The target is an alcohol dehydrogenase iron-type/glycerol dehydrogenase GldA domain-containing protein from Hypocreales, possibly one domain of the full protein.

Target sequence, numbered sequentially: MASYEYNESNQRVLFGEDSLSKLPSELSKLGCTKPLILTTPSKASYVDDVAKLLSGQIAGSFTRVTMHTPKEVTEEALKHLTSVGADCFVSIGGGSAVGLGKALFVRTGLPHICIPTTYAGSEMTPIVGQTENRVKVTHVDRKAIPAVVIYDVKLTLTLPTNISATSGLNAMAHAGMWTSTT

Starting binder, a nanobody also numbered sequentially: QVQLQESGGGLVQAGGSLRLSCTASGRTFSISALGWFRQAPGKEREFVATVNVFTGKTDYADSVKGRFTISRDNAKNTVYLQMNSLKPEDTAVYYCAADTYVREPYSLDWEYWGQGTQVTVSS

The two are predicted to dock like this:
């Protein structure tokens, strides 16, 4: 079993089999006790898994994550986050979940933890997108890079097994080329 | 779409205290930052104190640190500025501000502003 920890200036990246088990300690390091879980409907079963891992210590979930980060979805999530009193958010899934997490960060300043199920690449970039009136607008916010990314090998289907943790994570962070080779 | 209403200004002697209130109405679910700014006659508007609605993080201008405290009541969409040990140089119109994004505290680029409340500190 290989597991690795990689830190850039404002991001922690954890990689390995069962690395999801590190989520409680990563939340503790951020001072977070009430995460809101962000996922698509198709990944909603992960909410129960994360709740068990955190001994029920979650604010709740938001499962209406969709493509292209529509502004109305972001505002719906913001209302929900406020109503349940969340102090951070954990996105589980691909680019849609990551995109919402970034959009919520620029609105709130609350920590964003990513648990990718595919290697989207966007979890490693400062690019924030939001779609309004069918037009997607993007901007760069260096602080919007997720504070923590947990690549659990059991959850990702496309992560190459032949990349060393240091070398491969650095390449994935800079180039985003991982997902384009499949 | 957000309206802000300040209250609590007035005349006070140096060394005294005042508490300002600002109540937000309208689309308040979208407010991420609240703050207080002030403008003395003939001077530029300046940052006083801010609070992030979600994180609770506060920031203060150096000139008011230790004397002023920003706080809020989440349930009432109200932000307060407790001003202690007031000095004549604190005399200004105090403005409440709100933003739907996290802002750098020194920026004057906030989306919504109140009408202001006068604070006068006599020597």
């Amino acid at each position: 079993m290989a597991s690795y920890e990689y830190n850039e200036s404002n991001q922690r990246v954890l990689f390995g089999e069962d690395s999801l088990s590190k989520l409680p300690s990563e939340l503790s390091k951020l001072g977070c006790t009430k995460p809101l879980i962000l996922t698509t409907p198709s990944k909603a079963s992960y909410v129960d898994d994360v709740a068990k891992l955190l001994s029920g210590q979650i604010a709740g979930s938001f499962t209406r994550v969709t493509m292209h980060t529509p502004k109305e979805v972001t505002e719906e999530a913001l209302k929900h986050l406020t109503s349940v009193g969340a102090d951070c958010f954990v996105s589980i899934g691909g680019g849609s979940a990551v995109g919402l997490g970034k959009a919520l960060f620029v609105r709130t300043g609350l920590p964003h933890i990513c648990i990718p199920t595919t290697y989207a690449g966007s979890e490693m970039t400062p690019i924030v997108g939001q779609t309004e009136n069918r037009v997607k607008v993007t901007h760069v916010d260096r602080k919007a890079i997720p504070a923590v990314v947990i690549y659990d090998v059991k959850l990702t289907l496309t992560l190459p097994t032949n990349i060393s943790a240091t070398s491969g994570l650095n390449a994935m962070a800079h180039a985003g080329m991982w997902t384009s080779t499949t | 779409q957000v309206q802000l209403q300040e209250s609590g200004g007035g005349l006070v002697q140096a060394g005294g205290s005042l508490r300002l209130s600002c109540t937000a109405s309208g689309r308040t679910f979208s407010i991420s930052a609240l703050g207080w700014f002030r403008q003395a006659p003939g001077k530029e508007r300046e940052f006083v104190a801010t609070v992030n609605v979600f994180t609770g993080k506060t920031d203060y201008a150096d000139s008011v640190k230790g004397r002023f405290t920003i706080s809020r009541d989440n349930a009432k969409n109200t932000v307060y500025l407790q001003m202690n040990s007031l000095k004549p140089e604190d005399t200004a119109v105090y403005y409440c501000a709100a933003d739907t994004y996290v802002r750098e505290p020194y920026s004057l680029d906030w989306e919504y502003w109140g009408q202001g409340t006068q604070v006068t500190v006599s020597s």

Every structure and binding outcome described here comes from a structure prediction model, and none has been measured in the laboratory.

Step 1 makes S32D/T100E in the starting binder, placing one acidic residue in CDR1 and another in CDR3. The pair is strongly disfavored by the calculation, so the starting binder remains the parent sequence. Before the change, the side chain of S32 hydrogen-bonds to the backbone of the target's R107, and the backbone of T100 also hydrogen-bonds to R107. Afterwards neither position can be placed reliably against the target. One possible reason is the added negative charge, since this face of the target includes the acidic residues E75 and E132. The two changes come together, so their effects cannot be separated.

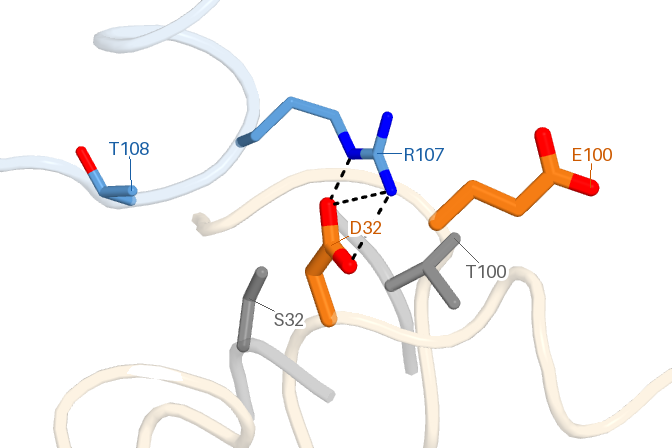
Close-up of S32D/T100E with the target's R107 and T108, the old side chains in gray, the new ones in orange and the target's residues in blue. In every panel, a dashed line is a polar contact in that particular model; the text follows the consensus of the predictions, so the two can differ.

Step 2 makes S32A/A33T, two neighboring changes in CDR1. This combination is favored by the calculation and becomes the parent sequence. The hydrogen bond from S32 to the backbone of the target's R107 disappears, and the small nonpolar side chain of A32 rests against R107 instead. Position 33 has no steady contact with the target either before or after. The contacts therefore show an exchange at position 32 and nothing at position 33, which does not settle where the gain comes from. It may be that a small nonpolar group is easier to accommodate here than a polar one.

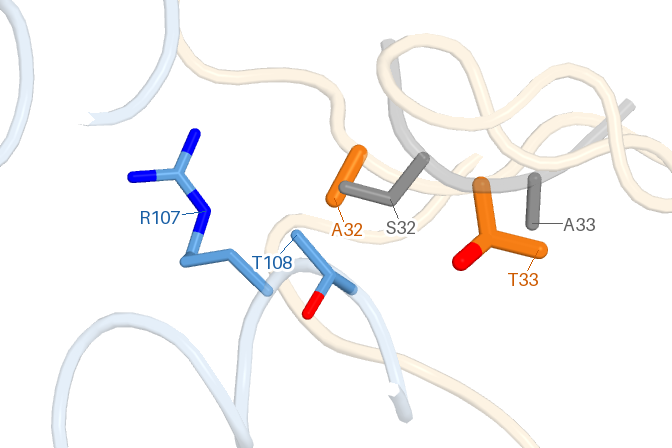
Close-up of S32A/A33T with the target's R107 and T108.

Step 3 makes E104L in CDR3, replacing an acidic side chain with a nonpolar one of moderate size. The calculation disfavors it, and the parent sequence is unchanged. E104 forms a salt bridge with the target's K143, whereas L104 has only marginal contact with that lysine. The likely reason is charge: leucine has none to offer a positively charged partner.

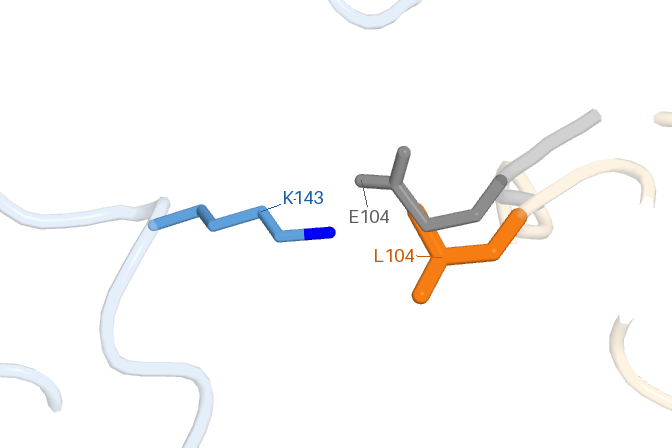
Close-up of E104L with the target's K143.

Step 4 makes N52S/F54Q, both in CDR2. The result is strongly disfavored by the calculation, and the parent sequence stays in place. In that parent, the side chain of N52 hydrogen-bonds to the backbone of the target's R107. F54 lies against the target's L78, R107 and T108, while its own backbone hydrogen-bonds to T82. With the two changes made, the model gives no dependable placement for either residue. Glutamine is polar and lacks the aromatic ring, which may suit the surface around L78 poorly, but the shortened side chain at position 52 could matter as well.

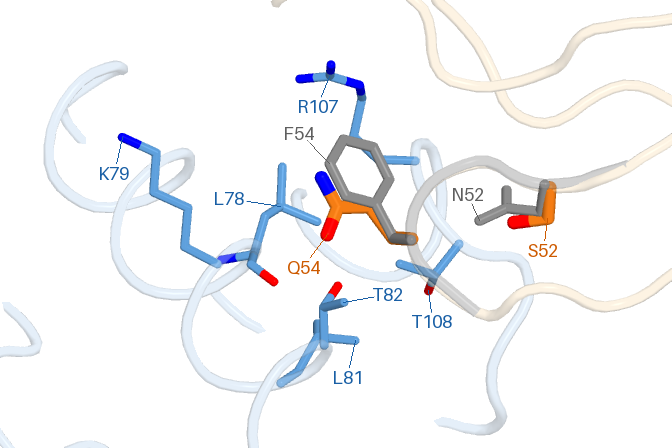
Close-up of N52S/F54Q, laid onto the earlier design's pose, with the target's L78, K79, L81, T82, R107 and T108.

Step 5 makes T100K in CDR3, exchanging a small polar side chain for a long, positively charged one. This single change is favored by the calculation, and K100 enters the parent sequence. The backbone hydrogen bond from position 100 to the target's R107 is present before and after, so it cannot account for the gain. No new partner for the lysine side chain appears at this step, and the contacts leave the improvement unexplained.

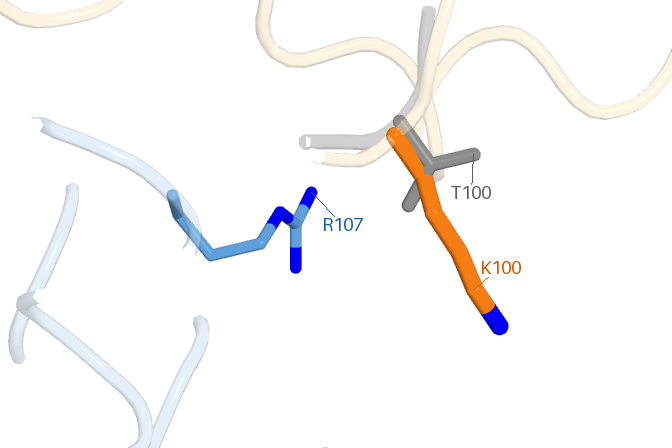
Close-up of T100K with the target's R107.

Step 6 makes F29Y in CDR1, which keeps the aromatic ring and adds a hydroxyl group. It is disfavored by the calculation and is not carried forward. In the parent sequence, the backbone of F29 hydrogen-bonds to the target's R107. Y29 loses that bond and settles against the target's K79, and the whole pose shifts. The binder's R27 gives up its salt bridge with the target's E132, A32 leaves R107, and N52 moves its hydrogen bond from the backbone of R107 to that of T108. F54 gains contact with the target's L81 and L110, but this does not make up for the rest. The extra size and polarity of tyrosine may be what disturbs the arrangement.

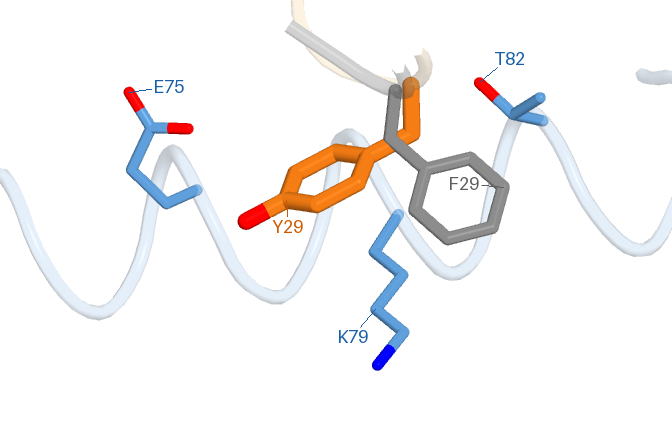
Close-up of F29Y, with the old binder laid onto the new pose, and the target's E75, K79 and T82.

Step 7 makes F29G at the same CDR1 position, removing the side chain altogether. This too is disfavored by the calculation, and F29 stays in the parent sequence. G29 has no steady contact with the target, so the backbone hydrogen bond to R107 is gone. The salt bridge between the binder's R27 and the target's E132 is lost as well. Glycine has no ring to place against the target and is more flexible than phenylalanine, and either property could contribute.

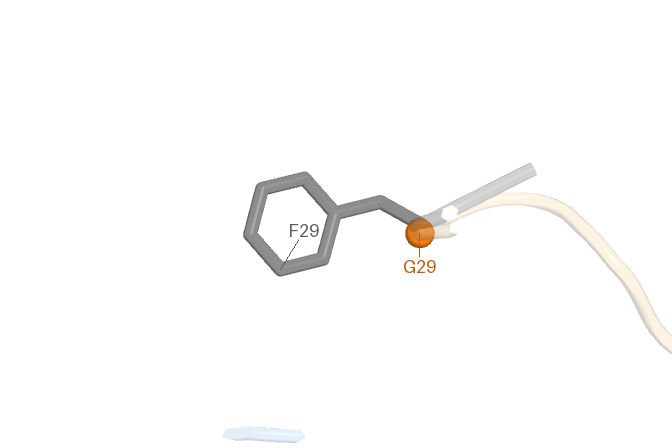
Close-up of F29G, with the old binder laid onto the new pose and no target residue close enough to be drawn.

Step 8 makes T55S in CDR2, a change that removes one methyl group. Small as it is, it is strongly disfavored by the calculation, and the parent sequence keeps T55. The threonine sits against the target's T108 and L110, while S55 keeps only a slight contact with L110. Elsewhere, F29 loses its backbone hydrogen bond to R107 and moves onto K79, R27 loses its salt bridge with E132, and A32 no longer touches R107. The missing methyl group plausibly weakens a nonpolar contact, though that alone hardly explains so large an effect.

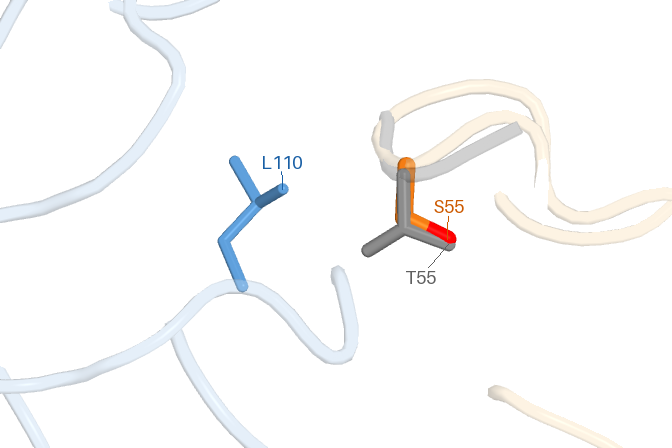
Close-up of T55S, with the old binder laid onto the new pose, and the target's L110.

Step 9 makes N52R in CDR2, putting a long, positively charged side chain where a shorter neutral one was. The change is strongly disfavored by the calculation, leaving the parent sequence as it was. N52 hydrogen-bonds through its side chain to the backbone of the target's R107. R52 loses that bond and lies near the target's K143, which carries the same charge. Repulsion between the two is a reasonable explanation. The loss of F29's backbone bond to R107, of F54's backbone bond to T82 and of the salt bridge between R27 and E132 accompanies it.

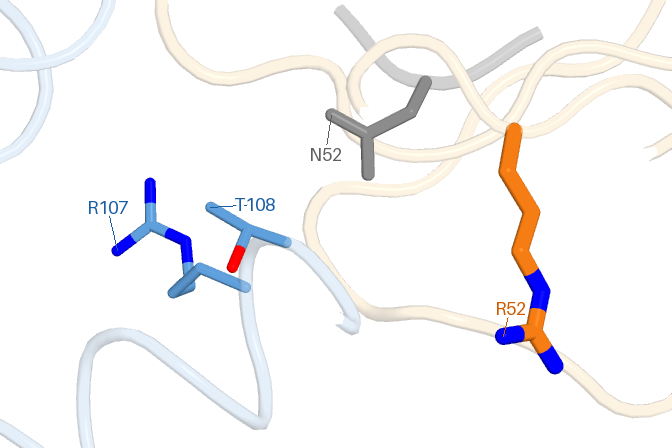
Close-up of N52R with the target's R107 and T108.

Step 10 makes V102A in CDR3, trimming a nonpolar side chain to a smaller one. The calculation neither favors nor disfavors it, and the parent sequence retains V102. The hydrogen bond between the backbone of residue 102 and the backbone of the target's V106 survives. The side chain keeps its contact with T108 but gives up the one with R107, and the neighboring Y101 also leaves R107. F29 meanwhile gains contact with the target's E75. The near-neutral result suggests that the backbone matters more here than the exact size of the side chain.

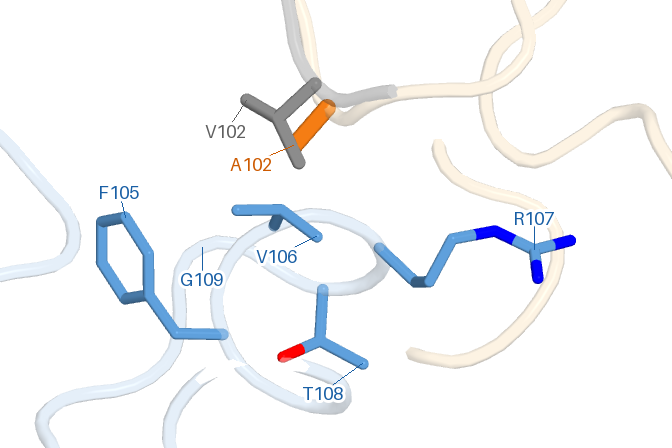
Close-up of V102A with the target's F105, V106, R107, T108 and G109.

Step 11 makes K100P in CDR3, replacing the lysine with a rigid, uncharged residue. It is strongly disfavored by the calculation, and K100 remains in the parent sequence. The backbone hydrogen bond to the target's R107 is still present, so the trouble lies elsewhere. R27 switches its salt bridge from the target's E132 to E75, F29 trades its backbone bond to R107 for contact with K79, and A32 loses R107. The absence of the positive charge, the stiffness of proline, or both may be responsible.

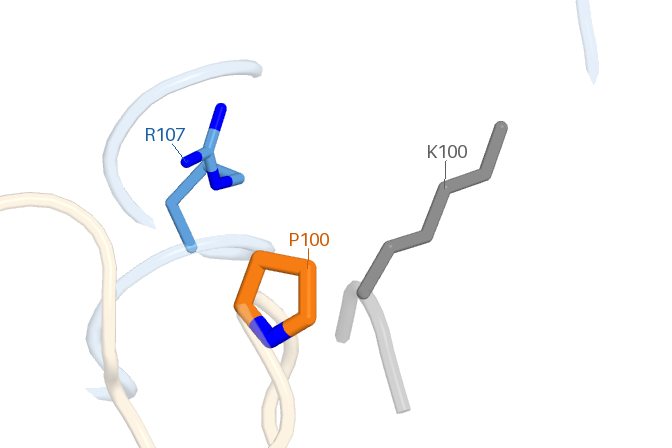
Close-up of K100P with the target's R107.

Step 12 makes R27E in CDR1, reversing the charge of the side chain. The calculation disfavors this change, and R27 stays for now. In the parent sequence, R27 forms a salt bridge with the target's E132 but also lies near K71, which has the same positive charge. E27 has no steady contact with the target, and F29 gains contact with K79. A negative side chain cannot pair with E132, which is a likely part of the cost.

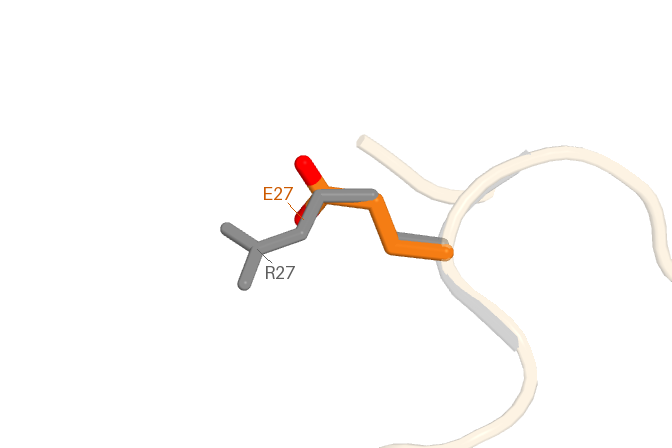
Close-up of R27E, with the old binder laid onto the new pose and no target residue close enough to be drawn.

Step 13 makes R27P at the same position, this time removing the charge and introducing a rigid residue. It is favored by the calculation, and P27 joins the parent sequence. Like E27, P27 makes no steady contact with the target. What differs is the surroundings: the binder's K100 now forms a salt bridge with the target's E132, and F29 gains contact with E75 and R107. A plausible reading is that an uncharged residue here ends the repulsion with K71 and leaves E132 free to pair with K100.

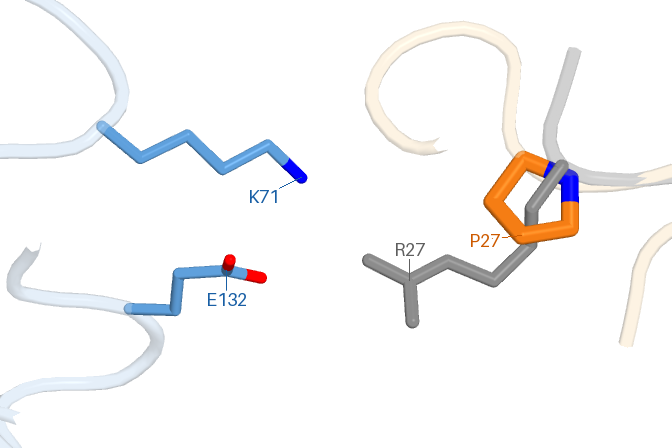
Close-up of R27P with the target's K71 and E132.

Step 14 makes F29Y again, now in the parent sequence that carries P27. The change is strongly disfavored by the calculation, and F29 is kept. In this parent, F29 lies against the target's K71, T74, E75, R107, Q130 and E132, and its backbone hydrogen-bonds to R107. Y29 abandons that site for L78, K79 and T82. N52 again moves its hydrogen bond from the backbone of R107 to that of T108, A32 loses R107, and F54 loses its backbone bond to T82. As before, the added hydroxyl group is the only chemical difference, and its size or polarity may be poorly tolerated.

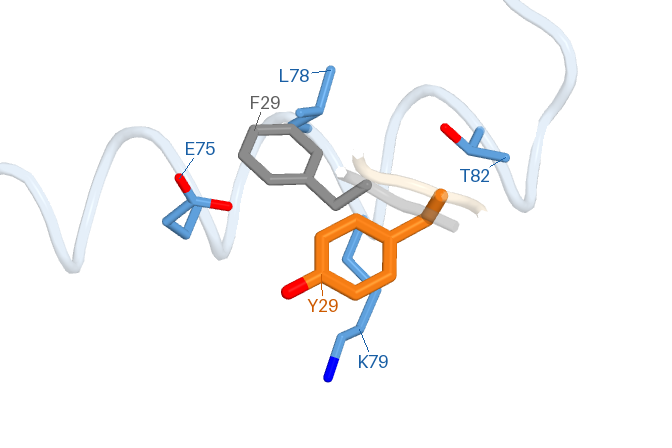
Close-up of F29Y in the P27 background, with the old binder laid onto the new pose, and the target's E75, L78, K79 and T82.

Step 15 makes F54M in CDR2, swapping an aromatic side chain for a flexible nonpolar one. It is strongly disfavored by the calculation, so the parent sequence retains F54. The phenylalanine touches the target's L78, R107 and T108, and its backbone hydrogen-bonds to T82. M54 keeps T108 and gains L110, but loses the other contacts. F29 also drifts, giving up K71, E75 and its backbone bond to R107 for contact with K79. Methionine is nonpolar too, so the flat, rigid ring is probably what is missed.

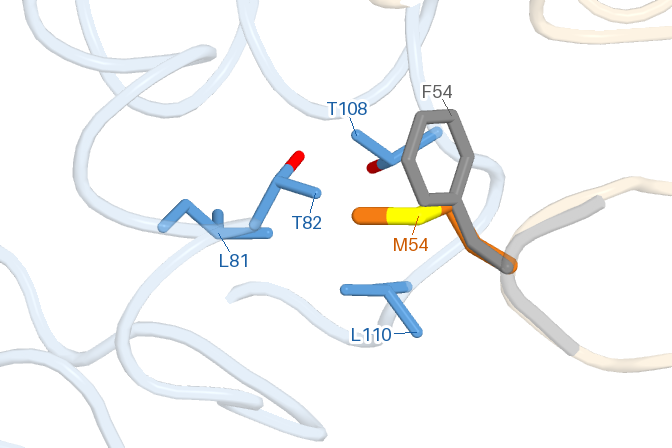
Close-up of F54M, with the old binder laid onto the new pose, and the target's L81, T82, T108 and L110.

Step 16 makes N52S/Y101H, one change in CDR2 and one in CDR3. Together they are strongly disfavored by the calculation, and neither is carried forward. N52 supplies the side-chain hydrogen bond to the backbone of the target's R107, and Y101 lies against V106, R107 and H139. After the changes, the model cannot place either residue with assurance. Histidine is smaller and more polar than tyrosine, which may weaken the contact with V106, but the share of each change remains unknown.

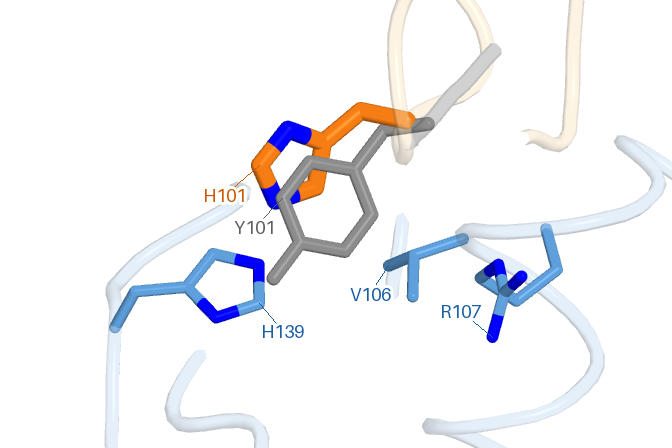
Close-up of Y101H from the N52S/Y101H pair, laid onto the earlier design's pose, with the target's V106, R107 and H139.

Step 17 makes E104R in CDR3, turning a negative side chain into a positive one. This is strongly disfavored by the calculation, and the parent sequence keeps E104. The salt bridge with the target's K143 is lost, and R104 finds no steady contact of its own. F29 leaves K71 and E75, loses its backbone bond to R107, and moves towards K79 and T82. Arginine carries the same charge as K143, so the expected attraction becomes repulsion.

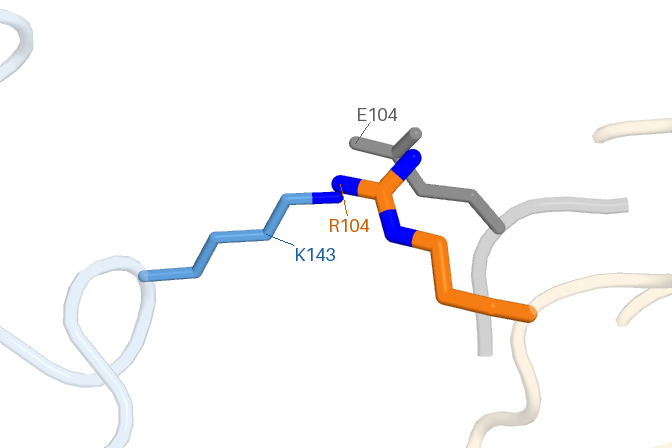
Close-up of E104R with the target's K143.

Step 18 makes F54L in CDR2, replacing the aromatic ring with a smaller, branched nonpolar side chain. The change is strongly disfavored by the calculation, and F54 stays. L54 reaches the target's T108 and L110 but loses L78, R107 and the backbone hydrogen bond to T82. F29 loses K71 and R107, including its backbone bond, and picks up K79. As with methionine, nonpolar character alone does not appear to replace the ring.

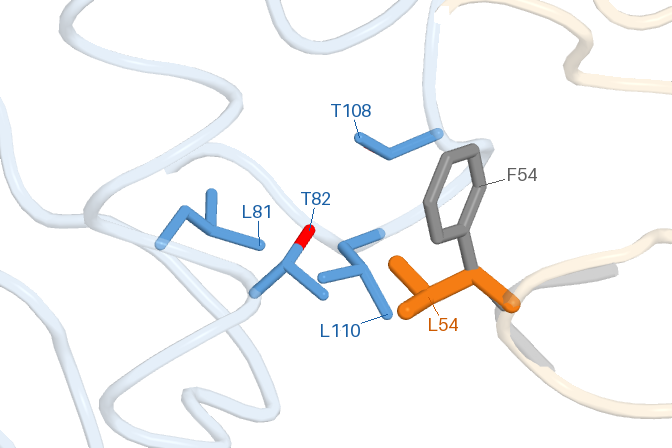
Close-up of F54L, with the old binder laid onto the new pose, and the target's L81, T82, T108 and L110.

The best design is therefore the parent sequence set at step 13, which carries R27P/S32A/A33T/T100K and is strongly favored by the calculation over the starting binder.

Best design sequence: QVQLQESGGGLVQAGGSLRLSCTASGPTFSIATLGWFRQAPGKEREFVATVNVFTGKTDYADSVKGRFTISRDNAKNTVYLQMNSLKPEDTAVYYCAADKYVREPYSLDWEYWGQGTQVTVSS

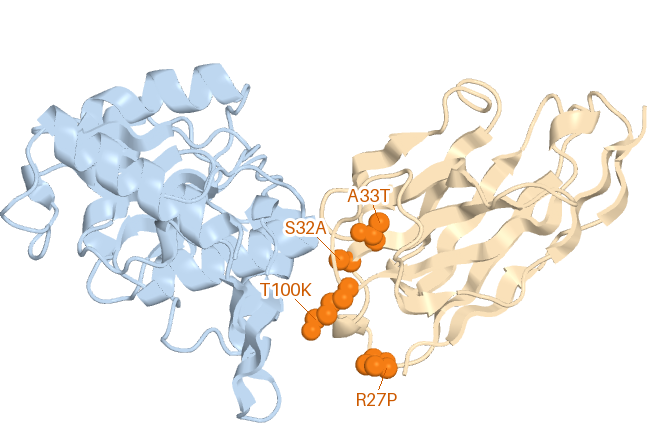
The whole complex of the best design, with the target in pale blue, the binder in pale orange and the side chains that differ from the starting binder as orange spheres.

The predictions favor a binder that centers on the target's R107 and T108 and uses all three CDRs. At positions 29 and 54 they favor phenylalanine: tyrosine and glycine do worse at 29, as do methionine and leucine at 54. Position 104 should be acidic to pair with K143, since both a nonpolar and a positive side chain are disfavored. Position 100 favors lysine, which can pair with E132 once position 27 no longer does so. Position 27 itself favors uncharged proline over arginine or glutamate.

Threonine is favored over serine at position 55, and position 102 tolerates a smaller nonpolar side chain while its backbone bond to V106 holds. At position 52, asparagine is clearly preferred to arginine; serine has been tried only alongside other changes. The same caution applies to Y101, and to the small nonpolar residue at position 32, whose gain arrives together with A33T. What the predictions advise against is positive charge near K143, loss of the aromatic rings at 29 and 54, and, less certainly, added negative charge at positions 32 and 100.